The target is a diguanylate cyclase from Xanthomonadaceae: MIFEQARELAMLRSLRELQDVAEARRHADESENRMRHLAEQASRDALTGVFNRHQLGTALAHEFELATRQAWPLSIAFIDLDDFKRVNDAHGHLVGDEVLRNFAQTLQRMVRTSDLVARYGGEEFLVILPNTTAEAALMVIERILAETARTPMAQLPGGPLHITFSAGLATHGGGDRQFESIEHLLQAADTTLYRSKHRGRNRVTAYDATEVPAQPTPRAH

The starting binder is a nanobody (VHH): QVQLQESGGGLVQAGGSLKLSCTASGLVFSLYSMGWFRQIARKKREFVASISSVDGSTNYLDSVKGRFIISRDDAKNTLYLQMNSLKPEDTAVYYCAADFFPRGGPFESRIDYWGQGTQVTVSS

The predicted pose of the binder on its target:
């Protein structure tokens, strides 16, 4: 009788200890899930799901360091959607948001798993192509350009909406050009994007250090 | 999580000097153009100074030019504002600001992060 009661009490204590362990694990799992969601919110653009500006900076710093250390080429493409303001003006921001989502999905589908897509701002994106030469990166961006032009970015009552983009491509390393810093690489891509816009949009231009930057010519008298 | 934390504010006599600091965490500091803004009570924040991430070029509000010096130390993730020859009209809350690789020039289109501010009070 007494031994049966002691055994029953010991078993109840063991069951309570198992319940306490299970409760602690459930709380730990919930905390990990909450932290993961916060990290995703801190790194991803809410509209498009690609990297946001903050994560773009972190990713680019990592890839630039790795490319420099490993002597691999690193290509980046700075992208502006052509005439995006006119889309918003003509069709409203809900259609503009649909265009941005669909364009971002097109970028994601057409790059490799190791490649990175980020939204820099309103209609501006950046693609990071690790271990990718200027020639290979140009081919990738040209394929995306062609696909974007033929893929509807929104559905309107009058039919599908198509859009084009302009891009500037710059490459660090790989027996080509070494940039002093990430900032110089970004500036090269941005200056080159400006050239694509002024050459008629709907195109990608590769950075060429021998070209004079496009600037307004001073008026002579 | 990005944080900009200002320090170095306080009370100073007219003609005196203060040096503000802003320490950044949770970002790749060298990729951000940095700036100082100030807010006088019941007024909009006004631009004071900026320093570019690309070439280190600086820009100043006309009324502080020659008296304030902006600088940055990327190794310490820290922005500075040396304020000399302080005047009562410089009394404000000073804010640190960060702008990721601005394409049109620092702080012309957006500001990505703000600090919490530090009070500077210049007595006559």
């Amino acid at each position: 009788m007494i031994f049966e009661q002691a055994r029953e009490l010991a078993m109840l204590r063991s069951l309570r200890e198992l319940q306490d362990v299970a409760e602690a694990r459930r709380h730990a799992d919930e905390s990990e899930n909450r932290m993961r969601h916060l990290a995703e919110q801190a790194s991803r653009d809410a509209l498009t799901g690609v990297f946001n500006r903050h994560q773009l900076g972190t990713a680019l710093a990592h890839e630039f360091e790795l490319a420099t250390r490993q002597a691999w080429p690193l290509s980046i493409a700075f992208i502006d959607l052509d005439d995006f303001k006119r889309v918003n003006d003509a069709h409203g921001h809900l259609v503009g948001d649909e265009v941005l989502r669909n364009f971002a999905q097109t970028l994601q589908r057409m790059v490799r798993t190791s490649d990175l897509v980020a939204r820099y701002g309103g209609e501006e994106f950046l693609v990071i192509l690790p271990n990718t030469t200027a020639e290979a990166a140009l081919m990738v961006i040209e394929r995306i350009l062609a696909e974007t032009a033929r893929t509807p970015m929104a559905q309107l009552p009058g039919g599908p909406l198509h859009i084009t983009f302009s891009a500037g491509l710059a490459t660090h390393g790989g027996g080509d050009r070494q940039f002093e810093s990430i900032e110089h690489l970004l500036q090269a891509a941005d200056t080159t994007l400006y050239r694509s816009k002024h050459r008629g949009r709907n195109r990608v231009t590769a950075y060429d250090a021998t070209e004079v930057p496009a600037q307004p010519t001073p008026r002579a008298h | 999580q990005v944080q900009l934390q200002e320090s170095g504010g306080g009370l100073v006599q007219a003609g005196g000097s203060l040096k503000l600091s802003c320490t950044a965490s949770g970002l790749v500091f060298s990729l951000y153009s940095m700036g100082w803004f100030r807010q006088i009570a019941r007024k909009k924040r006004e631009f004071v100074a900026s320093i570019s991430s690309v070439d280190g070029s600086t820009n100043y509000l006309d009324s502080v030019k020659g008296r304030f010096i902006i600088s940055r130390d990327d190794a310490k993730n820290t922005l500075y504002l040396q304020m000399n020859s302080l005047k009562p009209e410089d009394t404000a809350v000073y804010y640190c600001a960060a702008d990721f690789f601005p394409r049109g020039g620092p702080f012309e289109s957006r500001i990505d992060y703000w600090g919490q501010g530090t009070q500077v009070t210049v007595s006559s």

The site is mostly helical. Target R53, L56, G57 and Y120 meet binder F100, and target F78 and L186 meet binder F101. The target's acidic D80, E124 and D190 pair with binder R103. These binder residues lie in the CDR3 loop, while CDR1 rests against target G57, A61, I182 and E183. Numbering is sequential along each chain, with no antibody scheme.

All structures and outcomes here are computed predictions, and none comes from an assay. Each step alters the best design so far, called the incumbent, and is compared with it.

## Step 1: S52, D99 and G104

Together, the binder substitutions S52→N in CDR2 and D99→N and G104→R in CDR3 are predicted to be helpful. Glycine 104 has no lasting contact, whereas arginine lies against target Y194, as its long, flat-tipped side chain often does with aromatic rings. N99 gives up a salt bridge to target R53, and position 52 stays out of steady contact. Binder F100 and F101 also gain contacts with target Y120. The arginine is a plausible contributor, though its effect is not isolated. All three substitutions are kept.

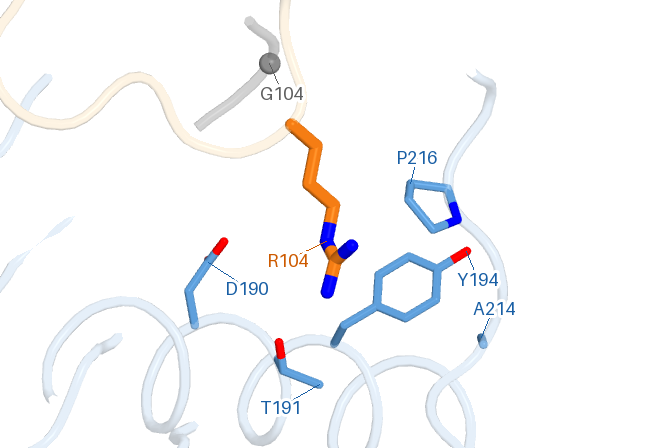
G104→R near target D190, T191 and Y194, with the old side chain gray, the new one orange and target residues blue. The close-ups each come from a single predicted structure, whose polar contacts are dashed; the text counts only contacts that most of the models share.

## Step 2: S53, F101 and R104

Combining S53→K, F101→L and R104→L is predicted to weaken binding greatly. The variant cannot be placed reliably, so only the old contacts offer clues. Binder S53 merely grazes target E183, but F101 nestles among target F78, Y120, L186, Q187 and D190. Leucine may be too small to fill that space. The incumbent stays.

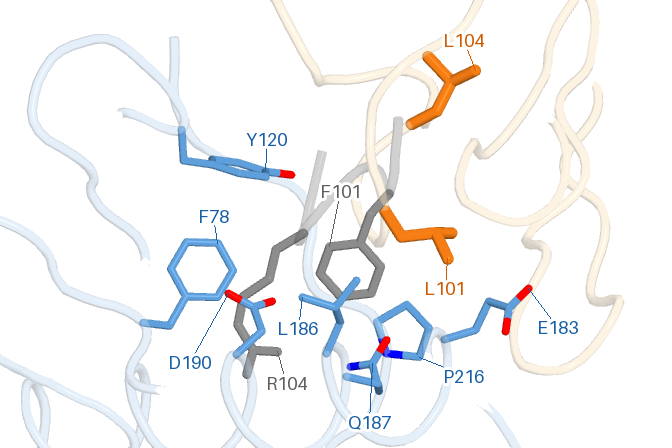
F101→L and R104→L, with target F78, Y120, L186 and D190.

## Step 3: F100 and D112

The CDR3 pair F100→R and D112→G is predicted to be very harmful. No dependable complex emerges. In the incumbent, F100 lies against target R53 and D112 forms a salt bridge with it. Putting a positive charge beside this arginine while removing its acidic partner is probably unfavorable. Neither substitution is kept.

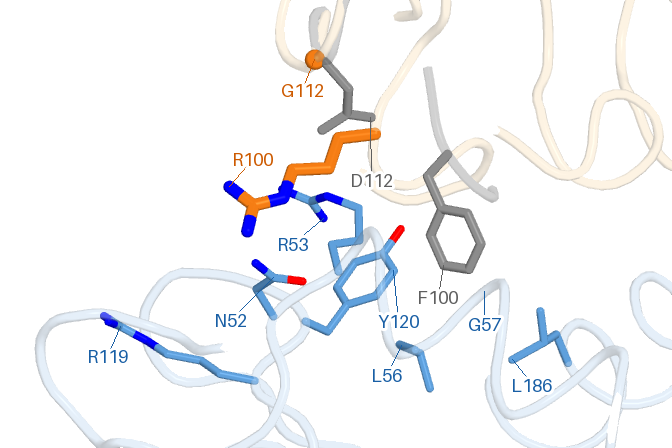
F100→R and D112→G laid onto the incumbent's pose, near target R53, L56 and Y120.

## Step 4: G26, F100 and Y113

With G26→A, F100→I and Y113→N, binding is predicted to weaken sharply. The variant's position is uncertain. Binder G26 and Y113 only brush target H54, so suspicion falls on F100, whose broad ring a branched isoleucine may replace poorly. The variant is discarded.

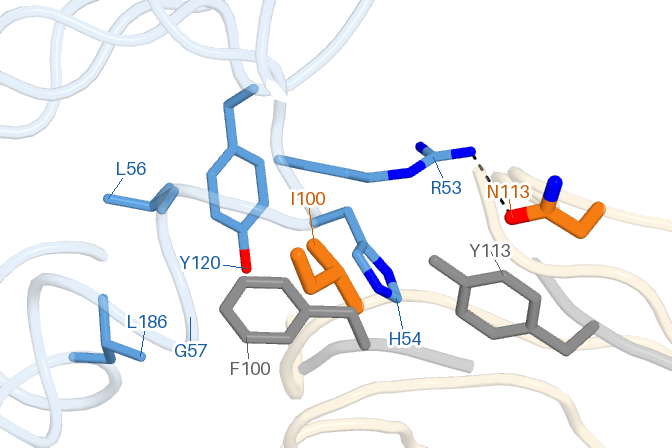
F100→I and Y113→N, with target R53, H54, L56 and Y120.

## Step 5: S109 and Y113

S109→Q and Y113→W, both in CDR3, are predicted to strengthen binding. Tryptophan rests against target H54, which tyrosine scarcely reaches, and position 109 makes no consistent contact before or after. The larger ring is the likelier cause, and the gain comes despite binder F101 losing its packing against target Y120. Both substitutions join the incumbent.

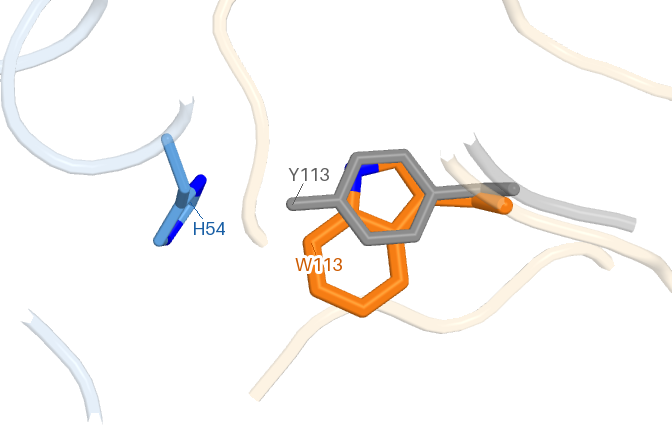
Y113→W beside target H54.

## Step 6: V28, F101 and R103

The set V28→L, F101→M and R103→S is predicted to be highly harmful. Serine loses all of the arginine's contacts, including salt bridges to target D80, E124 and D190. Methionine keeps the backbone hydrogen bond to target Y120 but leaves target F78 to binder P102. In CDR1, L28 only skims target A61, and binder R104 also parts from target Y194. Leaving the acidic cluster unpaired probably costs heavily. The incumbent stands.

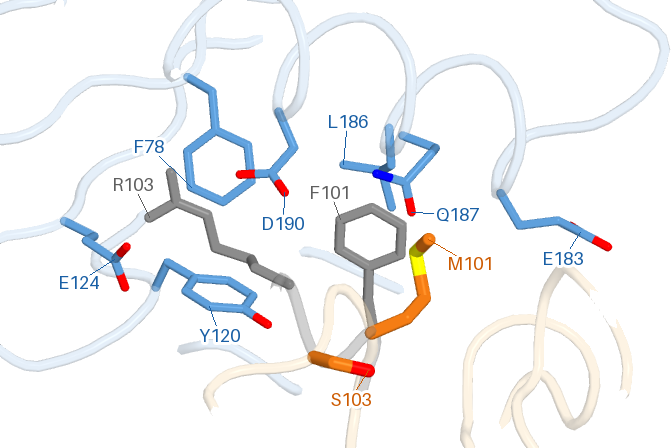
F101→M and R103→S, with target F78, Y120, E124 and D190.

## Step 7: R104 and D112

R104→L with D112→E is predicted to weaken binding severely. There is no trustworthy pose to explain why. Leucine lacks the charged, flat tip that may suit target Y194, and glutamate keeps the charge facing target R53 but changes its reach. Both are dropped.

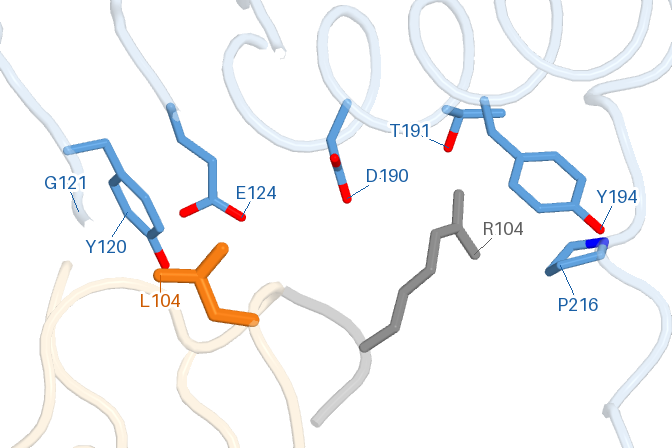
R104→L laid onto the incumbent's pose, near target D190, T191 and Y194.

## Step 8: F101, R104 and D112

Introducing F101→H, R104→K and D112→E is predicted to be very harmful. The more polar histidine keeps contact with target L186 but loses F78 and Q187. Lysine leaves target Y194 to pair with target D80 and E124, close to the like charge of target K197. E112 still bridges to target R53, while binder R110 loses its hydrogen bond to target Y120. The new salt bridges apparently cannot offset these losses, and the incumbent remains.

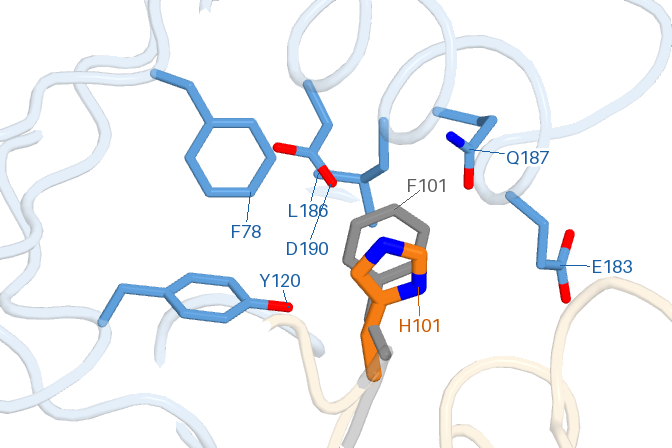
F101→H among target F78, Y120, L186 and Q187.

## Step 9: F100 and R103

Binding is predicted to weaken greatly with F100→N and R103→Y. No reliable arrangement is found. The pair removes both the ring lying against target L56 and G57 and the positive charge serving the acidic cluster, and either loss might suffice. Neither substitution carries forward.

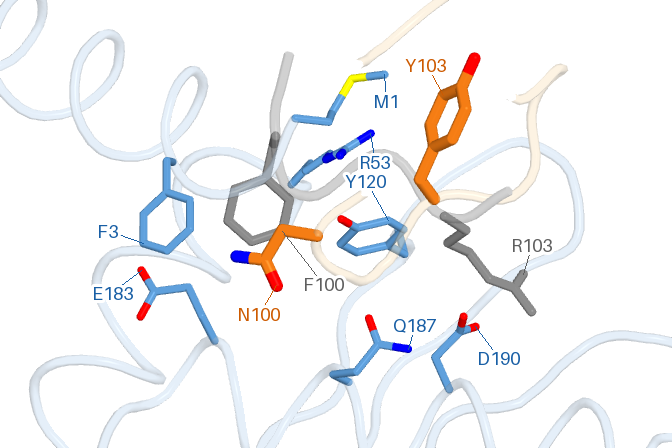
F100→N and R103→Y, with target R53, Y120 and D190.

## Step 10: S53 and G105

S53→T in CDR2 and G105→T in CDR3 are predicted to be helpful. Their own contacts do not explain this: position 53 still grazes target E183, and position 105 has no steady partner. Elsewhere, binder V54 gains packing against target Q187, and framework D74 approaches the like-charged target E183. The threonines may subtly reshape the loops. Both enter the incumbent.

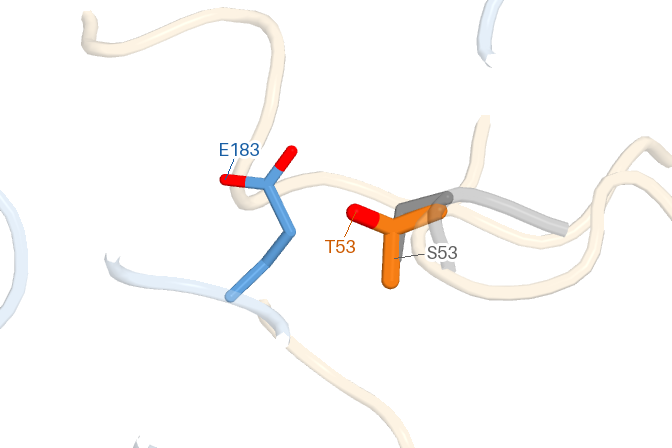
S53→T beside target E183.

## Step 11: V28, V54 and F100

The substitutions V28→I, V54→T and F100→L are predicted to be strongly harmful. I28 preserves the contact with target A61, but T54 draws back from target E183 and Q187. Leucine makes backbone hydrogen bonds and still lies against target R53, yet loses the packing with target L56, G57 and Y120. This suggests that hydrophobicity alone is not enough at position 100. The incumbent is retained.

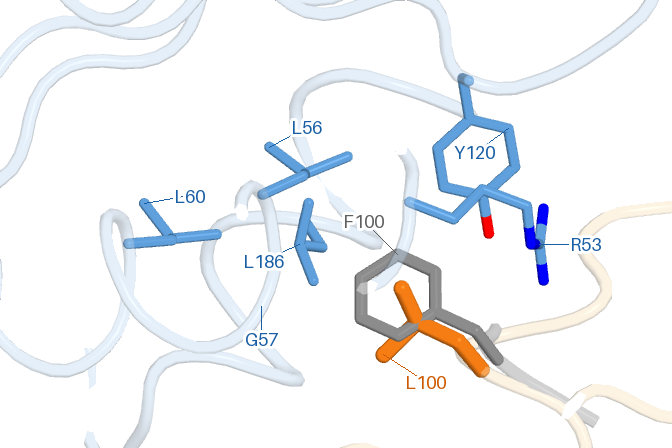
F100→L, with target R53, L56, G57 and Y120.

## Step 12: S30 and F100

S30→N and F100→Y are predicted to weaken binding drastically. The variant has no convincing placement. Tyrosine adds only a hydroxyl, which may find too little room or no polar partner near target L56. Asparagine could also disturb the hydrogen bond from binder S30 to target E183. The pair is set aside.

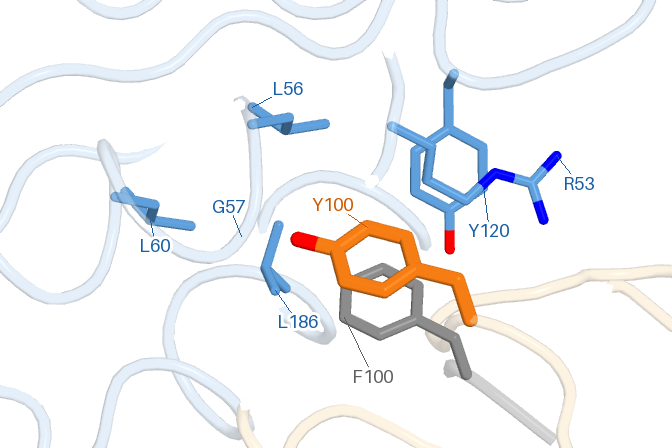
F100→Y near target L56, L60, Y120 and L186.

## Step 13: N99, R104 and W113

Making N99→S, R104→G and W113→Y is predicted to be harmful. Glycine gives up target Y194 and only brushes target T217 and P218. Tyrosine trades packing for a hydrogen bond with target H54, and position 99 still lacks a steady contact. Although binder R110 gains a salt bridge to target E124, the result supports a role for packing by R104, W113 or both. The incumbent keeps its residues.

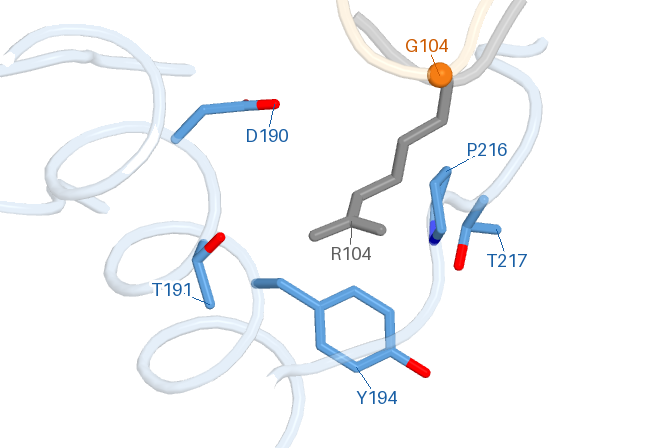
R104→G, with target Y194, P216 and T217.

## Step 14: D55, F100 and D112

D55→L, F100→I and D112→Q together are predicted to be very harmful. The complex cannot be modelled with confidence. Binder D55 in CDR2 has no stable contact to lose, so the likelier causes are the missing ring at position 100 and the loss of the charge paired with target R53. The incumbent is unchanged.

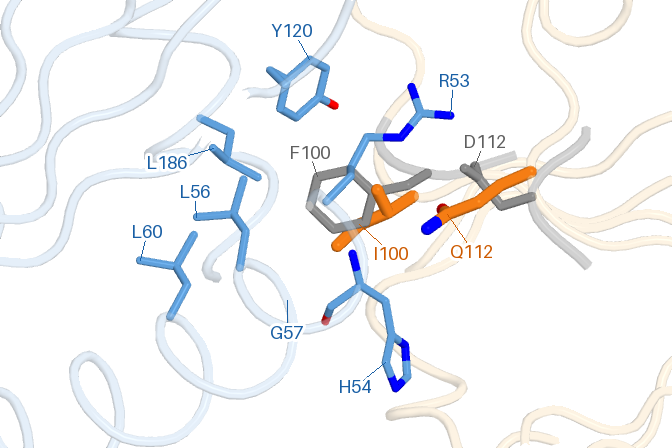
F100→I and D112→Q, with target R53, H54, L56 and Y120.

## The resulting design

The best design is the incumbent from step 10: QVQLQESGGGLVQAGGSLKLSCTASGLVFSLYSMGWFRQIARKKREFVASINTVDGSTNYLDSVKGRFIISRDDAKNTLYLQMNSLKPEDTAVYYCAANFFPRRTPFEQRIDWWGQGTQVTVSS

It carries S52→N, S53→T, D99→N, G104→R, G105→T, S109→Q and Y113→W, which together are predicted to strengthen binding greatly over the start.

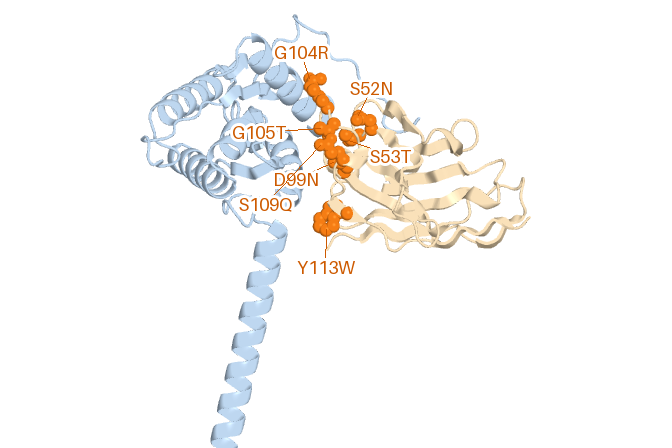
The final complex, with the target pale blue, the binder pale orange and side chains that differ from the start as orange spheres.

The predictions favor an interface carried by CDR3. Phenylalanine at binder position 100 covers target R53, L56, G57 and Y120, and another at 101 meets target F78 and L186. Arginine at 103 pairs with the target's acidic cluster, and aspartate at 112 with target R53. Around this core, the favored designs place large side chains against target rings: binder R104 on Y194 and binder W113 on H54. Binder V28, L31 and V54 add nonpolar packing, and binder S30 donates a hydrogen bond to target E183.

The predictions argue against replacing F100, F101, R103 or D112, even with similar residues. Every variant that does so fares far worse, although each carries several substitutions, so no single cost is established. They favor preserving this aromatic and charged core and adding packing at its edges.